The surface this binder covers combines strands and short loops with a neighboring helix and the loop that follows it. It offers exposed backbone, hydrophobic side chains and a few charges. The target is a sulfite reductase from Alphaproteobacteria, possibly just one domain, and the binder is a 94-residue minibinder.

Target: MTRRYTPKVVTANRLLAGDAVWLTEDDTWSTDMAEAELIEDEAHAQMRLLHAQSRPHEVVGAYLTDAAPGHDGPRPVHFREEFRTRGPSNRFHGKQAEG

Starting binder: GPPRATPADLELLTEMYRFVVREYPDDAELVRQADEFYDAIREHGNANLFYFFIASVIGDLIDDPADLAALLDAHNAGDVAEQRRIFERVLVNR

Every structure here is modelled, and every effect on binding is a computed judgment of the interface, not a measurement.

At the start, binder helix 2 runs past target L15, L16 and V60 through Y63. Helix 3 crosses target N13, G18 through A20 and R80 through P88, while helix 4 rests on target F79 and F83. Each candidate adds mutations, always in the binder, to the incumbent, the best design so far.

## Candidate 1

What does D9L/A40L do to the starting design? Predicted binding is weaker. Position 9, in helix 1, has no steady contact either way. L40 rests on target V60, which alanine only grazed, but binder F37 loses V60, R32 loses its hydrogen bond to target A62, and H44 leaves target L16. The larger side chain may displace helix 2.

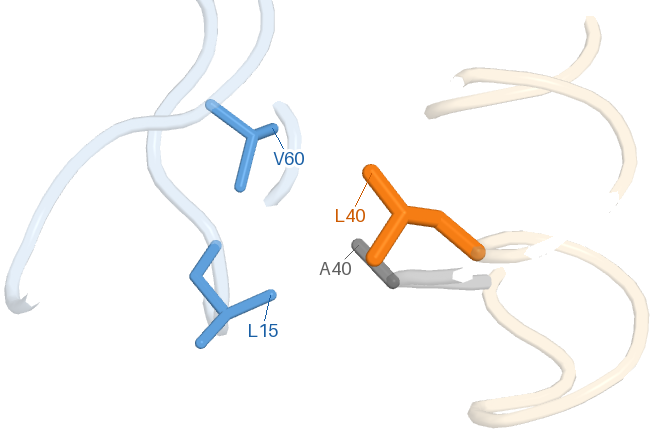
A40L beside target L15 and V60, with the old side chain gray, the new one orange and the target's residues blue. Throughout, dashed lines are the polar contacts of just the one model drawn; the text counts only contacts that most of the models share.

## Candidate 2

How does L49M/F52A/G78A fare? It ranks worse. Binder F52 spans target N13, G18, D19, A20, R84, G87 and P88, whereas alanine reaches only N13. M49 trades target G18 for L15 and V60, and loop residue A78 makes no steady contact. Removing the ring from the center of the interface is the likeliest cost.

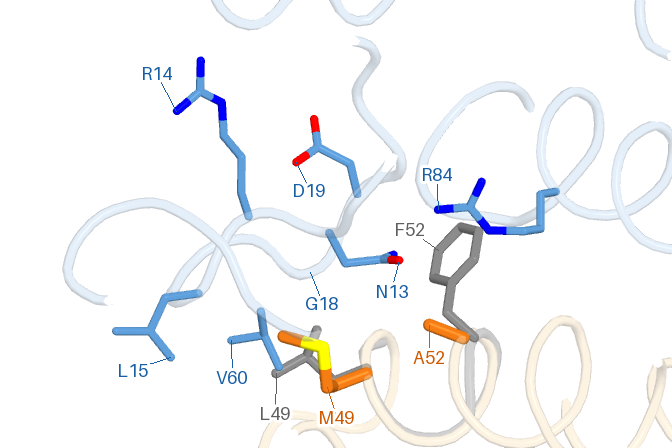
F52A and L49M near target N13, L15, G18, D19, V60 and R84.

## Candidate 3

And P65H/G78A? This pair is expected to be a much weaker binder. Binder P65, in helix 4, lies against target F79, but the mutant cannot be placed reliably, so its contacts are unknown. Since candidate 2 still docks with G78A, suspicion falls on the bulkier histidine.

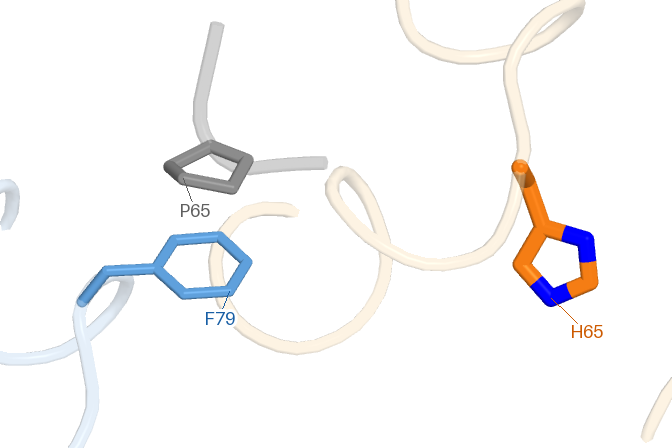
P65H laid onto the earlier design's pose, beside target F79.

## Candidate 4

What follows from R32P/E36A? The change is predicted to be deleterious. Binder R32 and E36 hydrogen-bond to the backbone of target A62 and G61, respectively. Both bonds disappear, as does the contact between binder F37 and target V60. Proline may also distort helix 2.

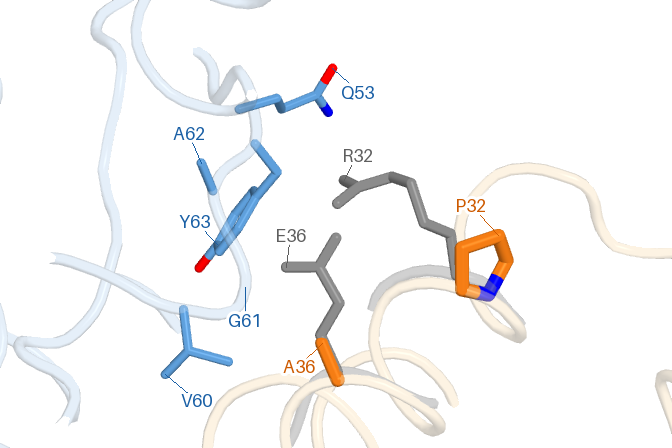
E36A and R32P facing target V60, G61 and A62.

## Candidate 5

Where does L49I/N76Y rank? Worse than the incumbent. Y76 turns a glancing contact into packing on target P88 and H93. However, I49 exchanges target N13 for L15, while binder F52 loses target G18 and H44 loses target L16. These losses in the center may outweigh the gain at the edge.

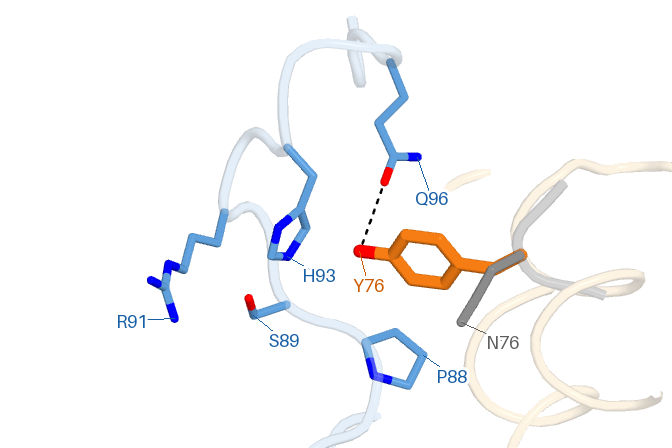
N76Y near target P88 and H93.

## Candidate 6

What about D9Q/L49N/A77H? A weaker binder is expected. Neither Q9 nor H77 touches the target steadily. N49 hydrogen-bonds to the backbone of target L15 but gives up leucine's packing on target N13 and G18, suggesting that the bond is a poor substitute for nonpolar cover.

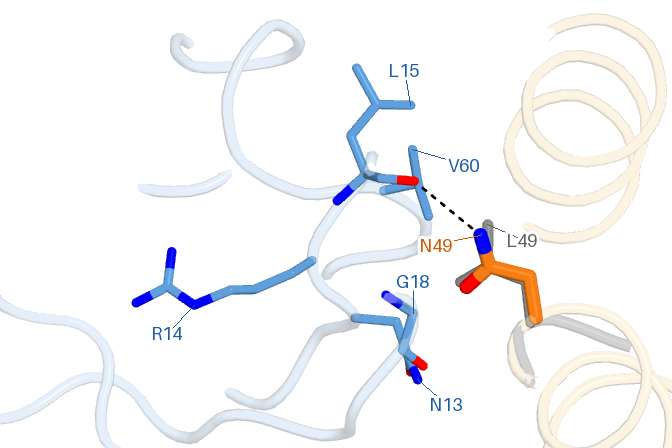
L49N among target N13, L15 and G18.

## Candidate 7

How does F52Y/P65A compare? It ranks better and becomes the incumbent. Y52 keeps the ring's contacts except target G18, which binder N48 also leaves, and A65 still meets target F79. A hydroxyl could suit these partly polar surroundings, but no new hydrogen bond appears for it. The contacts neither explain the gain nor show which mutation provides it.

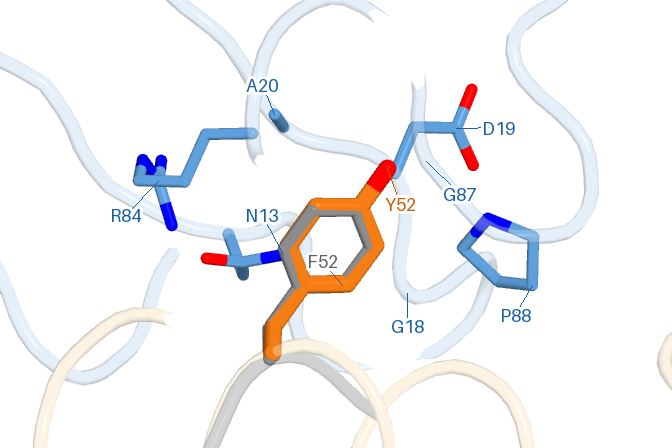
F52Y among target N13, G18, D19, A20, R84, G87 and P88.

## Candidate 8

What does Q33A/A40R bring? Much weaker predicted binding. A33 abandons glutamine's contact with target Y63. Binder A40 now sits on target V60, and arginine extends this to L15, placing a charge against two hydrophobic residues. Binder H44 loses target L16, as it does with A40L, and N48 loses target P88. Crowding at position 40 may contribute.

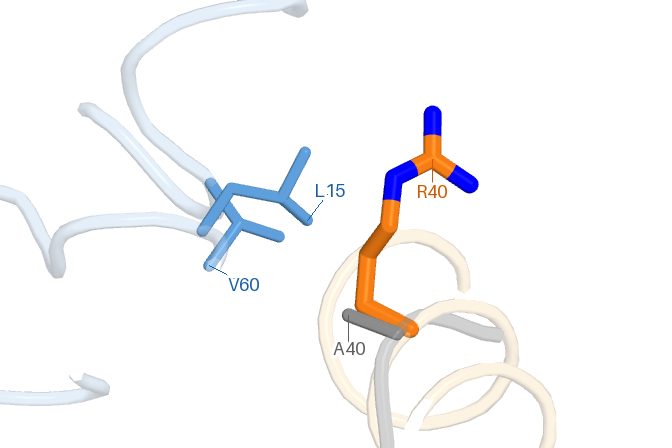
A40R against target L15 and V60.

## Candidate 9

How is E29D/R32H/F37N judged? It is predicted to be deleterious. D29 drops a faint contact with target Q53, and H32 only brushes Q53, losing arginine's hydrogen bond to target A62. N37 retains little of phenylalanine's packing on target N13, V60 and G61. All three side chains shorten, plausibly loosening helix 2's hold.

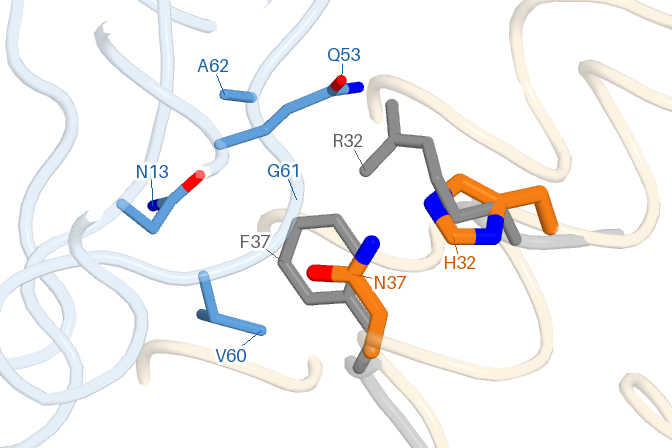
F37N and R32H near target N13, Q53, V60, G61 and A62.

## Candidate 10

What happens with H44W/L49N? It ranks far worse. W44 covers target L15 and L16, just as histidine does. N49 again surrenders leucine's packing, this time for a hydrogen bond to the backbone of target G18. Polarity at position 49 is a recurring suspect, though tryptophan's bulk may add to the penalty.

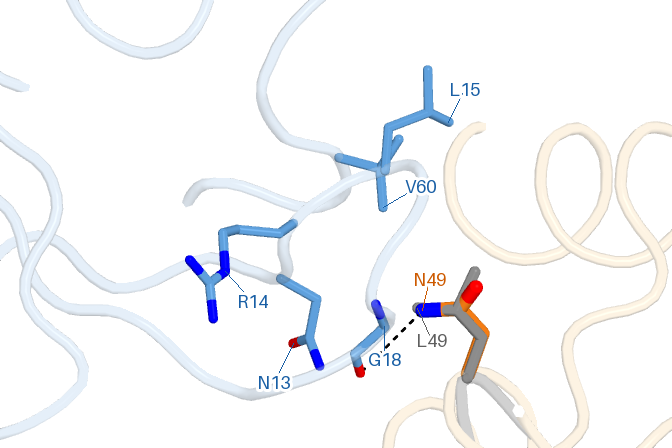
L49N beside target N13, L15 and G18.

## Candidate 11

And L49H/A69W? Predicted binding is much weaker. H49 hydrogen-bonds to the backbone of target R14 and L15 and keeps G18, but leaves N13. W69 retains target F83 and adds R86, while binder N48 shifts from target P88 toward A17 and G18. The extra bonds may not repay burying a polar ring, although W69 could share the blame.

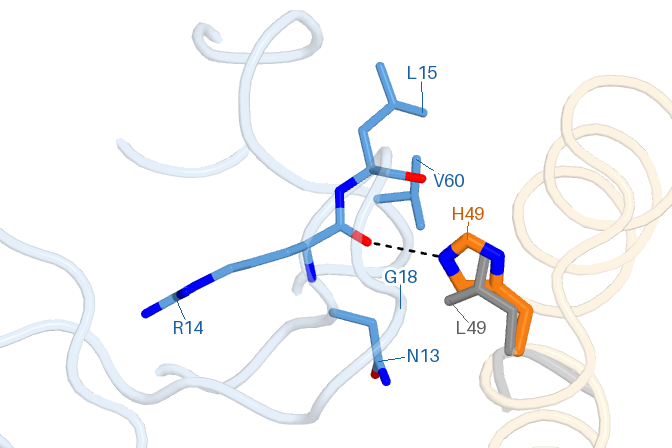
L49H near target N13, R14, L15 and G18.

## Candidate 12

Where does E36V/H44I/D60W land? It is expected to be a weaker binder. Valine's side chain cannot hydrogen-bond to target G61, I44 keeps target L15 but not L16, and W60 replaces a salt bridge to target R80 with packing alone. Two polar anchors vanish together, and hydrophobic replacements apparently do not compensate.

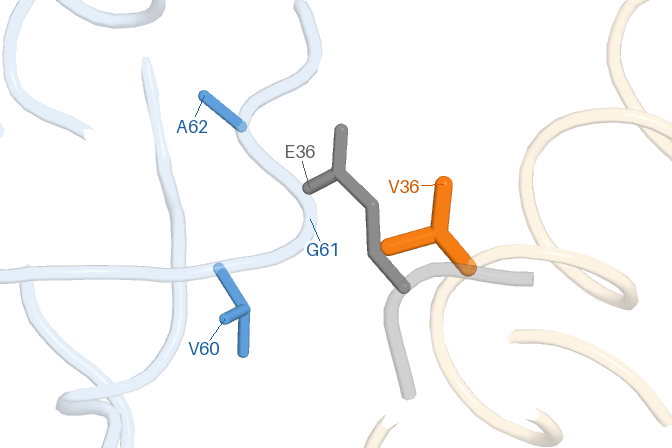
E36V opposite target V60, G61 and A62.

## Candidate 13

What is the effect of Q33R/N48R/A55V? It is predicted to be beneficial, and all three mutations join the incumbent. R33 maintains the contact with target Y63. R48 leaves target P88 to hydrogen-bond with the backbone of A17 and lie along G18 and D19, where a positive charge is a plausible fit. V55 packs against target R84, which alanine scarcely reached. These gains come with lost contacts from binder F37 to target V60 and binder Y51 to target F83, and no single mutation can be credited.

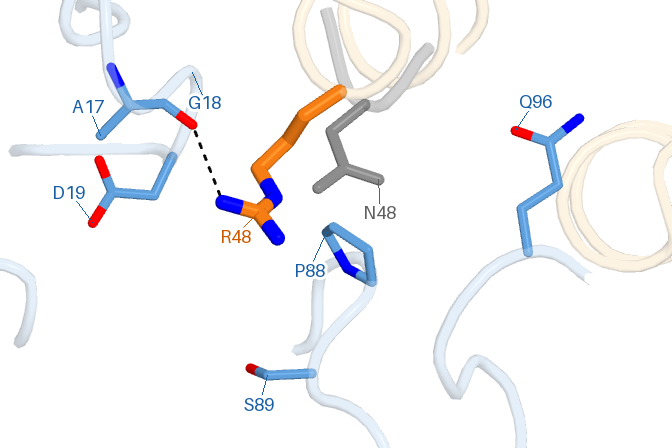
N48R near target A17, G18, D19 and P88.

## Candidate 14

How does A47P/Y52R/A65S perform? It ranks far worse. P47 loses a slight contact with target Q96, and S65 stays on target F79. R52 hydrogen-bonds to target N90 and the backbone of G18, R84 and P88, yet of tyrosine's broad packing only target N13 remains. Together with candidate 2, this suggests that the site favors an aromatic ring.

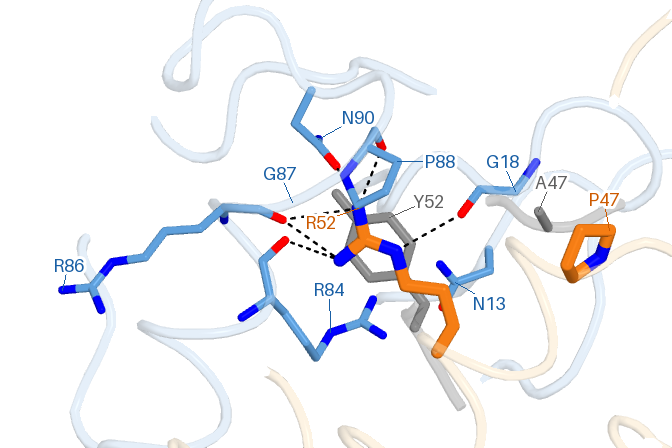
Y52R and A47P with target N13, G18, R84, P88 and N90.

## Candidate 15

What comes of R48P/D64E? It is predicted to be neutral, so the incumbent stays. P48 gives up the hydrogen bond to target A17 and the contact with D19, resting instead on G18 and P88. Binder Y51 regains a backbone hydrogen bond to target F83, and position 64 still only skims target F79. Arginine therefore seems replaceable here, perhaps because proline is tolerated near the start of a helix.

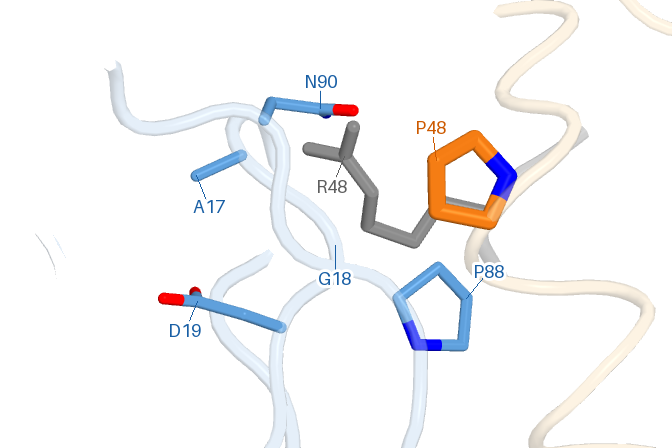
R48P among target A17, G18, D19 and P88.

## Candidate 16

How does E36D/L49I/G59L rank? Far worse. D36 keeps the charge but appears too short to bond with target G61, and I49 moves from target N13 and G18 to L15. L59 gains target F79 and R80, while binder S56 loses its hydrogen bond to target Y63 and A69 leaves target F83. The added bulk may lift neighboring residues away.

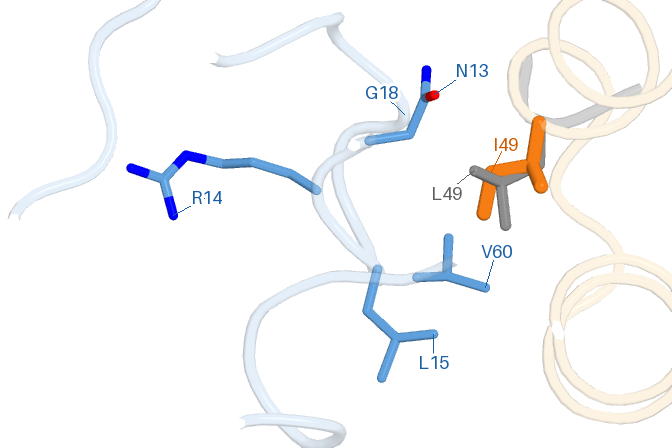
L49I near target N13, L15 and G18.

## Candidate 17

What does R32W/R33L/L49F yield? Weaker predicted binding. W32 packs on target Q53 and G61, L33 on target G61 and Y63, and F49 adds target L15 and V60 to leucine's contacts. Only binder F37 loses a partner, target G61. The contacts do not readily explain the drop, and a larger hydrophobic footprint is no guarantee of a better rank.

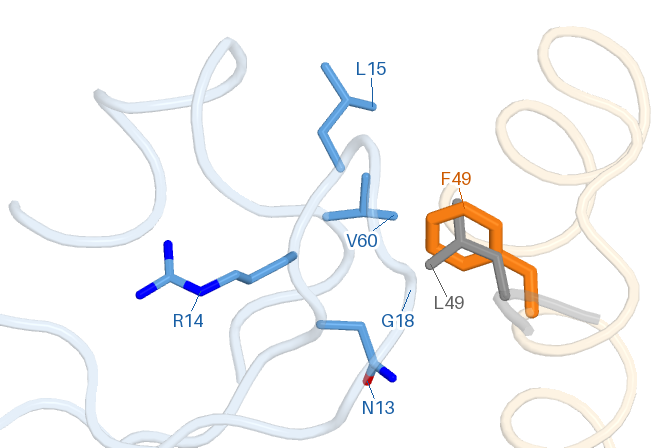
L49F among target N13, L15, G18 and V60.

## Candidate 18

And I62Y/D73N/N76G? Predicted binding is about the same, and the incumbent stands. Y62 only grazes target F79 and R80, position 73 remains out of contact, and G76 loses asparagine's contact with target H93. Binder R48 exchanges packing on target D19 for a salt bridge. These peripheral changes either matter little or cancel out.

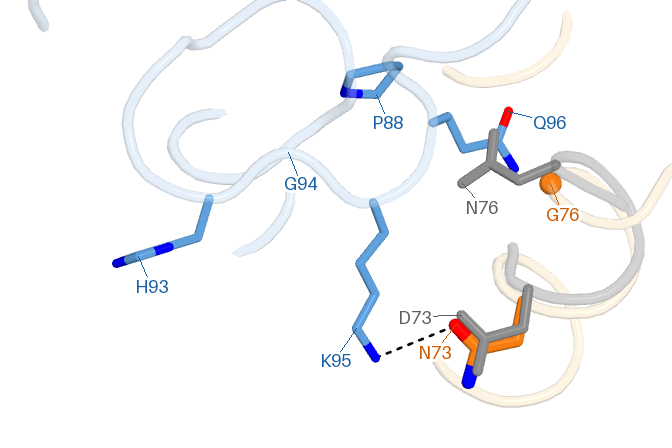
N76G and D73N near target P88 and H93.

## Candidate 19

What does F37M/D63S change? Its rank is essentially level with the incumbent, which is retained. M37 lightly touches target N13, V60 and G61, where phenylalanine packs on N13 and G61. Loop position 63 stays at the fringe of target F79. The ring at position 37 seems dispensable, at least when the replacement is nonpolar.

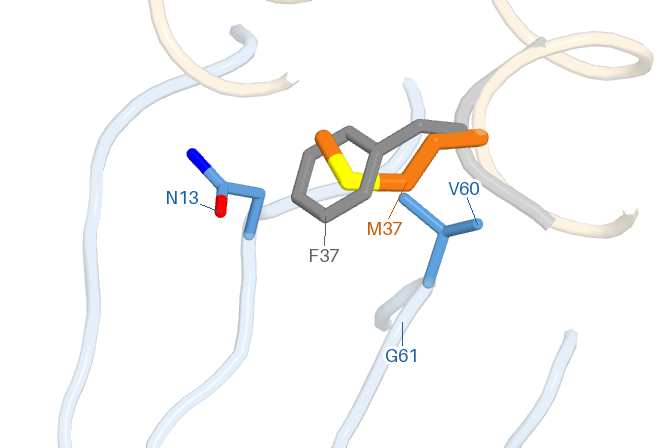
F37M beside target N13, V60 and G61.

## What the target favors

The best design is candidate 13, carrying Q33R/N48R/F52Y/A55V/P65A. It ranks far better than the start and has a confidently predicted interface.

Final binder: GPPRATPADLELLTEMYRFVVREYPDDAELVRRADEFYDAIREHGNARLFYYFIVSVIGDLIDDAADLAALLDAHNAGDVAEQRRIFERVLVNR

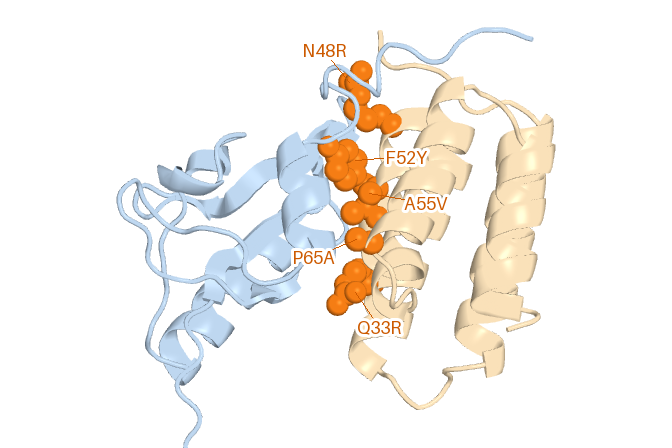
The final complex, with the target pale blue, the binder pale orange and side chains that differ from the start as orange spheres.

Because mutations come in groups, preferences at single positions are inferences. The predictions favor a core on binder helix 3, with an aromatic ring at 52 spanning target N13, D19, A20, R84, G87 and P88, and leucine at 49 on target N13 and G18. Every candidate replacing that leucine ranks worse, whether the substitute is polar or hydrophobic. Binder V55 adds packing on target R84, and position 48 accepts arginine or proline.

Around this core, the favored designs keep polar anchors: binder E36 to the backbone of target G61, S56 to target Y63 and R84, and D60 to target R80. On helix 2, they have a long polar side chain at 33 against target Y63, a nonpolar one at 37, alanine at 40, and H44 over target L15 and L16. Helix 4 covers target F79 and F83 with alanines at 65 and 69 and leucines at 68 and 72.

The predictions argue against added bulk at binder positions 40, 59, 65 and 69, against shortening E36, and against trading the packing at 49 or 52 for hydrogen bonds.